Mutating a minibinder against a YraN family protein

The target is a YraN family protein from Paracoccaceae.

Target sequence: MSGLVSYLSGLSAEQSVTMHYEARGCRTECQRWRGRHGEIDLITRDGADLVFVEVKKSKDFLRAAERVTRAQVQRIQATIFEFLEAQPNGQLTPFRFDVALVNAKGEMQIIENALAY

Starting binder sequence: MKRILIVSIRMTMRGMLNPNAIVTIAQVVYVDNDEEIEEYLKEYRERYEELKKRDDVISISLSYEVREENQ

Predicted structure:
Amino acid sequence: MSGLVSYLSGLSAEQSVTMHYEARGCRTECQRWRGRHGEIDLITRDGADLVFVEVKKSKDFLRAAERVTRAQVQRIQATIFEFLEAQPNGQLTPFRFDVALVNAKGEMQIIENALAY
Amino acid sequence: MKRILIVSIRMTMRGMLNPNAIVTIAQVVYVDNDEEIEEYLKEYRERYEELKKRDDVISISLSYEVREENQ
Repeated sequence: MSGLVSYLSGLSAEQSVTMHYEARGCRTECQRWRGRHGEIDLITRDGADLVFVEVKKSKDFLRAAERVTRAQVQRIQATIFEFLEAQPNGQLTPFRFDVALVNAKGEMQIIENALAY
Repeated sequence: MKRILIVSIRMTMRGMLNPNAIVTIAQVVYVDNDEEIEEYLKEYRERYEELKKRDDVISISLSYEVREENQ
């Protein structure tokens, strides 16, 4: 079952995640946005909120969700801050950060609003 | 036109770094026929029932959508 399903997917990890958000009514703002401090895999809009998404490949779902490191968070926050500088409302722009884990089968586990602050 | 199945299990869980975090398990796949769709849905329904029994799951829901892909 699993091997046959994975070859029929045809979608990259980032494409699968993008389509998931679009199915939920989000509008894709940018893919693979590169700033001075790093790259953001997906930026989408959920109503008025910007949603910044980090896409990671993983095979061990529920436990792996607990492994977003402080270093990754700091890098992503710096890059988010940089993107927000260009927005009309700057740092006042409402946003959240999501982490999307994707396995070889194209299955994903998404932690919405993963930042504690 | 190919059809795309989007299936997801959406839940909240105890012990998350952010207690308001939402955990979604999902898959987006091309499907050729209704048998493939039902096979995926059967697997996700079984997983849903399994996850629903976990003591660290507070709330859980299963949903899906099938849509046509434009070139």

The structures and binding effects here are model predictions, so experiments might show something different.

Problem: Do E39->K and E65->S loosen the binder's predicted hold on the target?

Solution: No, the modelled hold is about the same. Helix position 39 has no lasting target contact with either charge, and serine on the third strand gives up only a faint touch on target A23. The starting binder remains the parent sequence.

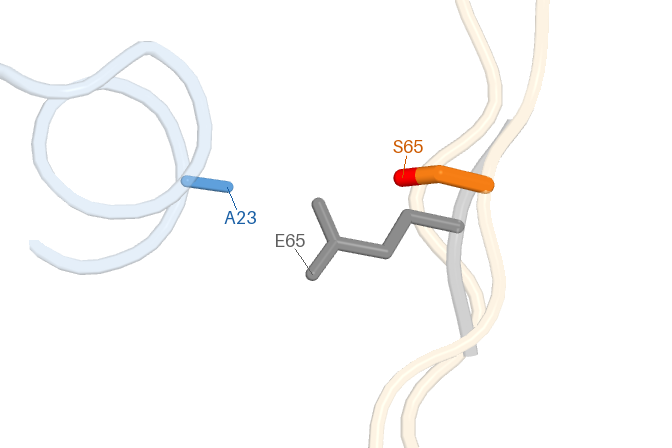
E65->S beside target A23, with the old side chain gray, the new one orange and target residues blue. Dashes in these pictures mark polar contacts in a single prediction; the discussion ignores those that don't recur across predictions.

Problem: How would you characterise the effect of S61->E on predicted binding?

Solution: Neutral, so it is not kept. Neither residue at this third-strand position engages the target, which probably leaves the added charge little to act on.

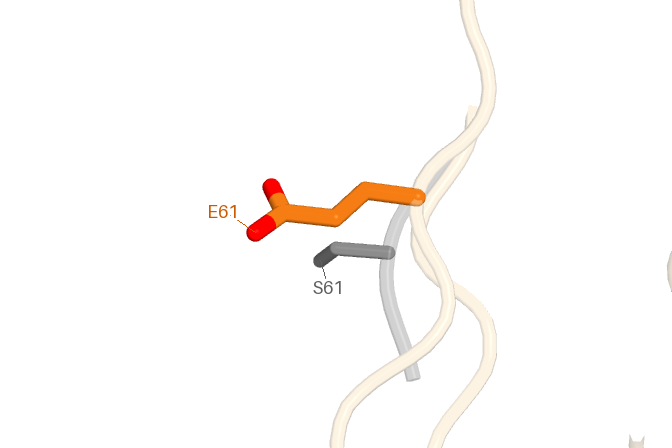
S61->E, with no target residue near enough to draw.

Problem: Would I25->L with Q27->N be worth keeping for binding?

Solution: Not especially; predicted binding barely changes. On the binder's second strand, L25 keeps target Q109 and adds F61 and L62, while the shorter N27 stays against target E107 but loses the hydrogen bond to the K105 backbone. The binder shifts, and gains and losses may cancel.

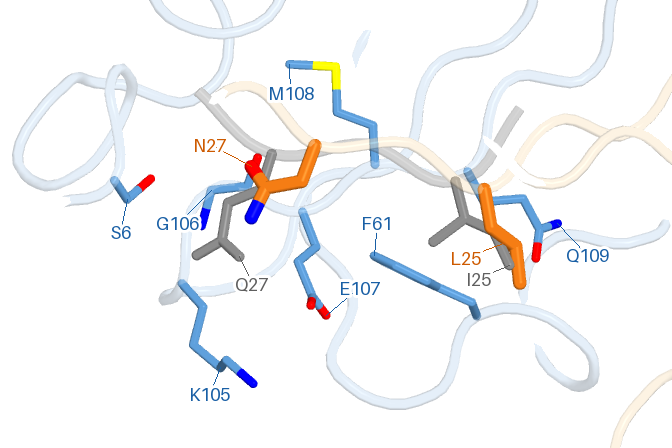
Q27->N and I25->L near target F61, K105, E107 and Q109.

Problem: Does pairing N18->G with A26->N favour binding or disfavour it?

Solution: The prediction disfavours it, and no reliable bound arrangement emerges. Glycine lacks the amide with which binder loop residue N18 bonded to the backbone of target N113 and L115. Asparagine puts a polar group where second-strand A26 lay against target M108. Either could be responsible.

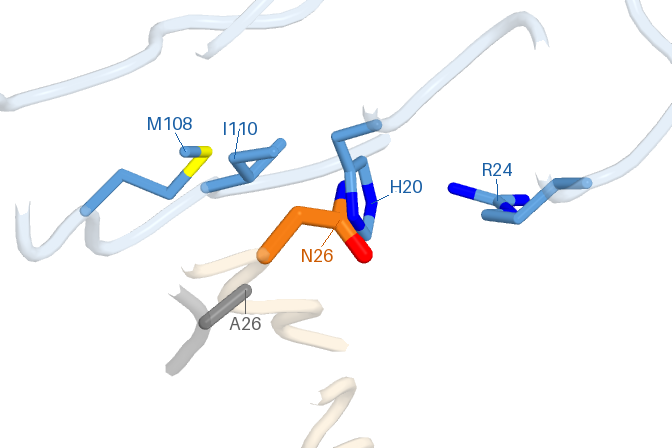
A26->N overlaid on the earlier pose, near target H20, R24, M108 and I110.

Problem: Is Q27->Y with R47->Y bad news for binding?

Solution: Yes, predicted binding is weaker, and the binder cannot be placed with confidence. Its Q27 bonded to the target K105 backbone, and its helix residue R47 formed a salt bridge with target E107. Two bulky, uncharged rings may be poor substitutes, though their effects cannot be separated.

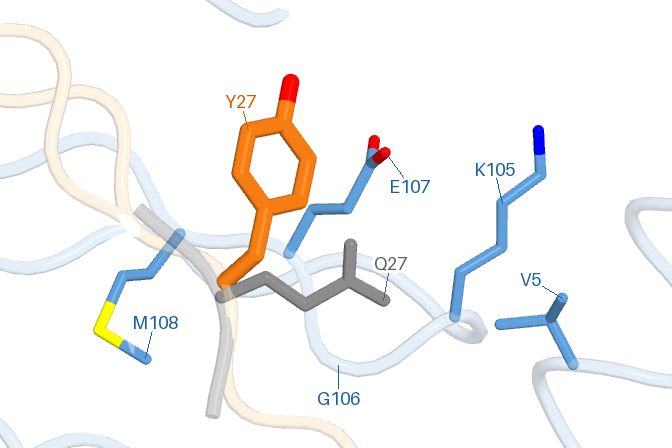
Q27->Y overlaid on the earlier pose, near target K105, G106 and E107.

Problem: Do I25->L and E65->Q reduce the binder's hold?

Solution: No, the predicted hold becomes firmer, and this becomes the parent sequence. L25 rests on target Q109 as isoleucine did, while the uncharged Q65 settles against target A23, which glutamate only grazed. Binder V28 also gains target M108. Closer packing may explain the gain, but neither mutation is tested alone.

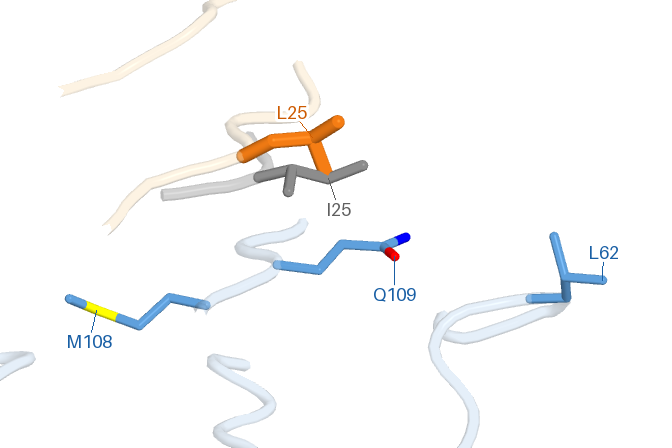
I25->L near target L62, M108 and Q109.

Problem: What effect does A26->F have on binding?

Solution: Predicted binding is essentially unaltered, so alanine stays. The ring keeps target H20 and M108, adds I110 and preserves the backbone hydrogen bond to M108. The binder sits differently, however, perhaps to make room for it.

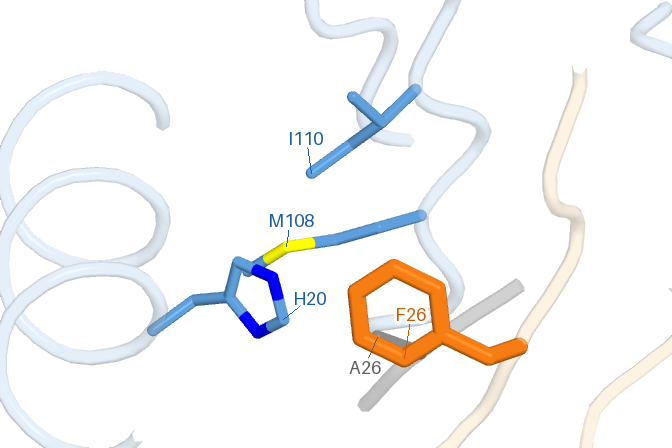
A26->F among target H20, M108 and I110.

Problem: If Q27->D and R47->H were adopted, would they be worth keeping?

Solution: No, predicted binding declines sharply, leaving no trustworthy placement. Aspartate brings a negative charge to a position beside target E107, just as the mostly neutral histidine removes the positive partner of that glutamate. Repulsion is a plausible cause.

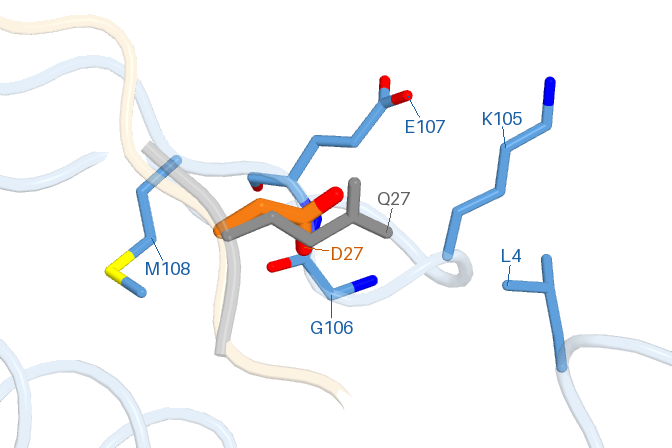
Q27->D overlaid on the earlier pose, near target K105, G106 and E107.

Problem: Does I6->F favour or disfavour binding?

Solution: It favours predicted binding and joins the parent sequence. On the first strand, isoleucine reached only target A23, whereas phenylalanine spans M19 and A23. Covering more of this nonpolar helix face apparently outweighs binder V28 losing target S16 and M108.

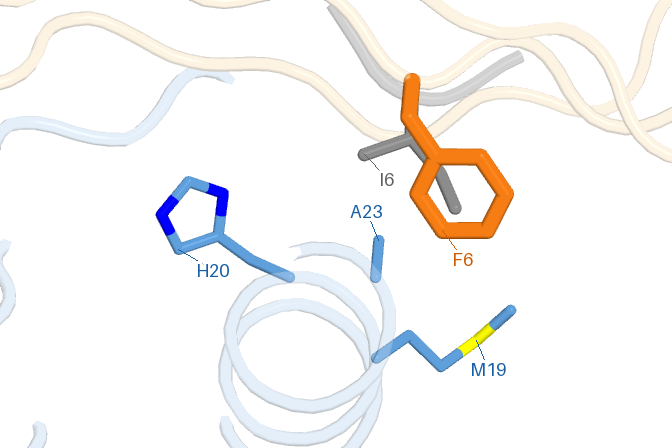
I6->F against target M19, H20 and A23.

Problem: Are N18->M and E43->D bad news for the binder?

Solution: No, they are very good news: predicted binding improves greatly, and both are carried forward. M18 gives up the hydrogen bonds to target N113 and L115 and only brushes A116. In the binder's helix, D43 still holds a negative charge near target E107. Binder V28 regains target M108, but these contacts hardly explain so large a gain.

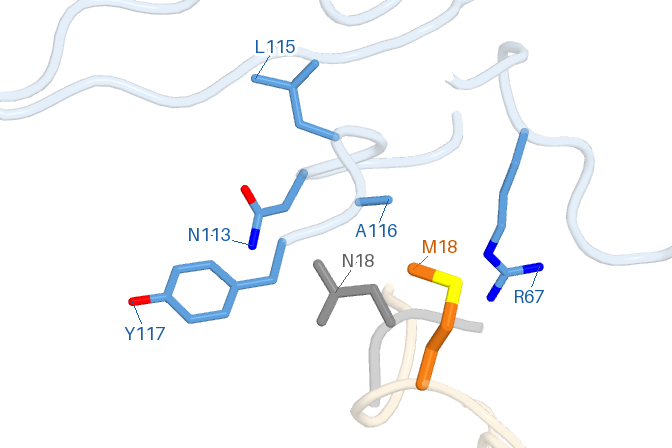
N18->M near target N113, L115, A116 and Y117.

Problem: Does R47->F weaken the hold on the target?

Solution: Yes, the modelled hold is reduced. Phenylalanine loses the salt bridge to target E107 and finds no steady contact instead. This lone mutation suggests that the arginine matters, consistent with both earlier pairs that replaced it.

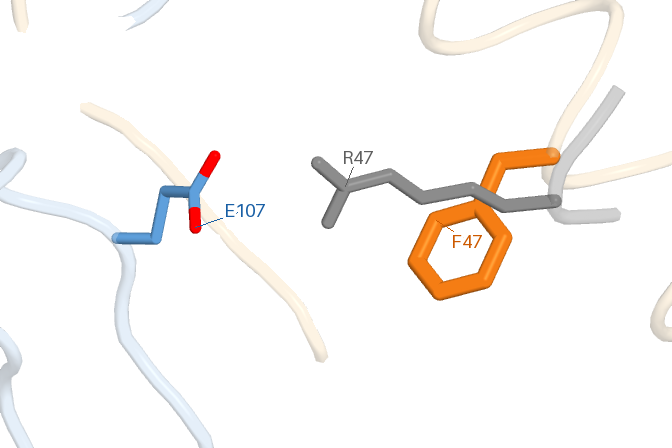
R47->F near target E107.

Problem: How would you describe the effect of M18->N with E69->A?

Solution: Unfavourable: predicted binding suffers. N18 recovers a hydrogen bond to the target N113 backbone and lies against A116, and the binder shifts. Position 69, in the binder's tail, has no stable contact either way. This hints, without proving it, that methionine contributed to the earlier gain.

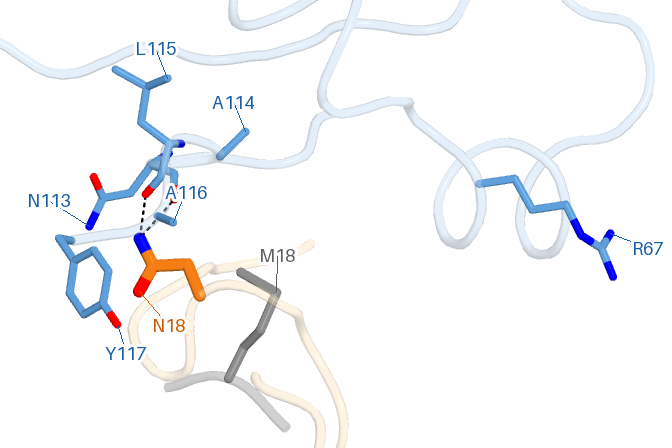
M18->N near target N113, L115 and A116.

Problem: Would I22->V with A26->E be worth adopting?

Solution: No, predicted binding falls steeply. On the second strand, V22 keeps isoleucine's packing and backbone bond with target E112. E26 adds a hydrogen bond to target H20 and a salt bridge to R24, but binder V28 loses H20 and binder Q65 loses a bond to the target A23 backbone. Partly burying a charge beside target M108 may cost more than it earns, though valine could share the blame.

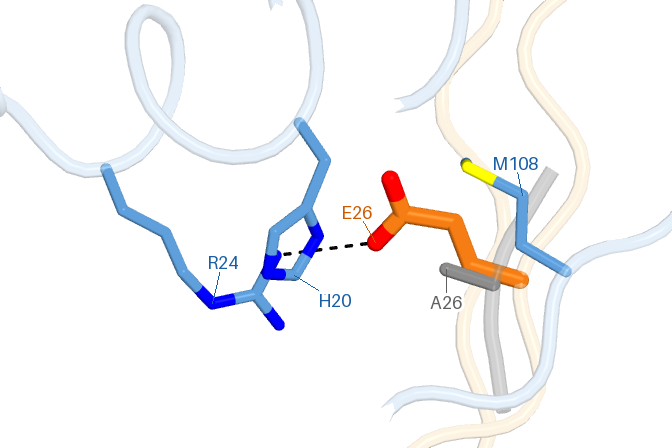
A26->E among target H20, R24 and M108.

Problem: Do R10->Q and A26->L favour binding or disfavour it?

Solution: They strongly disfavour it in the prediction. On the first strand, Q10 escapes the like charge of target R24 but forfeits the salt bridge to E112. L26 keeps alanine's contacts, yet the binder shifts, pulling its I4 and F6 off the target helix. Since phenylalanine was tolerated at 26, bulk alone seems an unlikely explanation, and the lost bridge may matter.

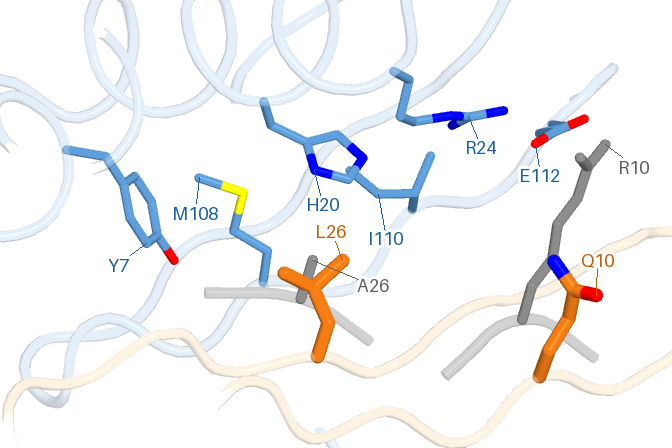
A26->L and R10->Q near target H20, R24, M108 and E112.

Problem: Is Y40->W with Y44->M bad news for binding?

Solution: Yes, according to the prediction. In the binder's helix, W40 gains only glancing contact with target M1 and V5, while M44 loses tyrosine's light touch on target E107. Binder Q27 also loses its bond to target K105, so the tyrosines may support the neighbouring strand.

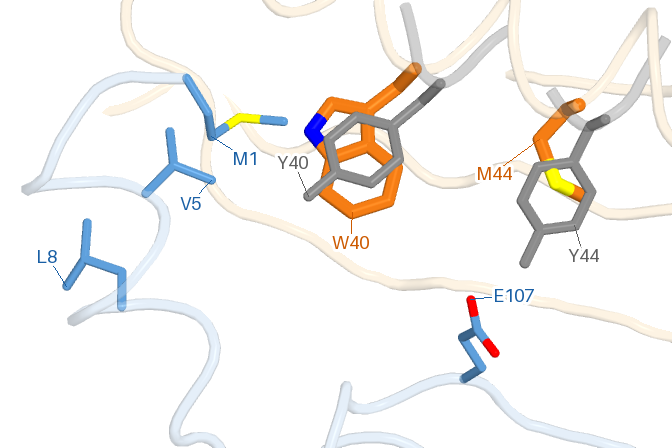
Y40->W and Y44->M near target M1, V5, L8 and E107.

Problem: Does F6->Y reduce the binder's hold?

Solution: No, the predicted hold is much the same, and phenylalanine stays. Both rings cover target M19 and A23, so the hydroxyl appears to add little.

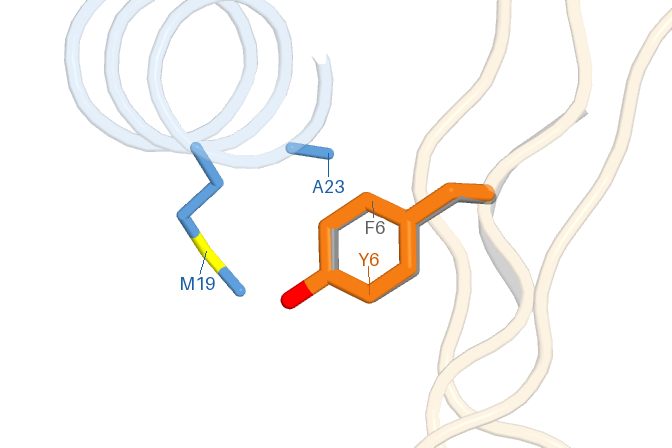
F6->Y against target M19 and A23.

Problem: How would you characterise the effect of M18->L?

Solution: Neutral for predicted binding, so methionine stays. Leucine exchanges a faint contact with target A116 for packing against Y117, suggesting that either nonpolar side chain suits this loop.

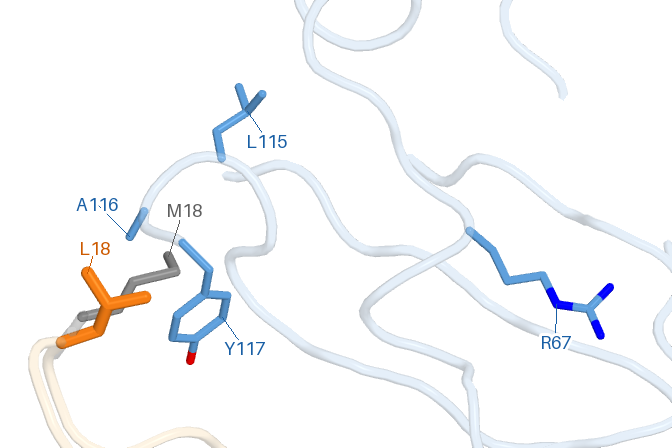
M18->L near target L115, A116 and Y117.

The best design carries I6->F, N18->M, I25->L, E43->D and E65->Q. It is predicted to bind far better than the starting binder, with a confidently modelled interface.

Final binder sequence: MKRILFVSIRMTMRGMLMPNAIVTLAQVVYVDNDEEIEEYLKDYRERYEELKKRDDVISISLSYQVREENQ

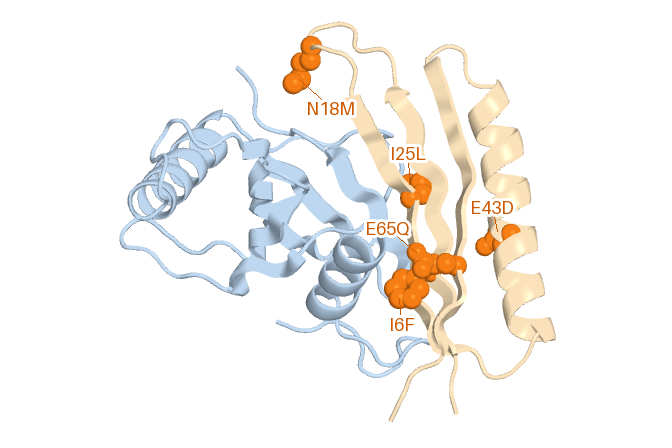
The final complex, with the target pale blue, the binder pale orange and the mutated side chains as orange spheres.

The predictions favour a binder whose second strand pairs with the target's strand, with backbone bonds from binder positions 22, 24 and 26 to target E112, I110 and M108. They favour nonpolar cover for the target helix around M19 and A23, from binder I4, V28 and an aromatic ring at 6. Binder R47 should stay opposite target E107, and probably R10 opposite E112, with Q27 and the helix tyrosines nearby left in place. Methionine or leucine suits binder position 18, alanine suffices at 26, and L25 and Q65 help as a pair.

On evidence from paired mutations, the predictions argue against polar or acidic side chains at binder position 26 and against a negative charge at 27, beside target E107. An extra hydrogen bond or salt bridge does not by itself promise better predicted binding.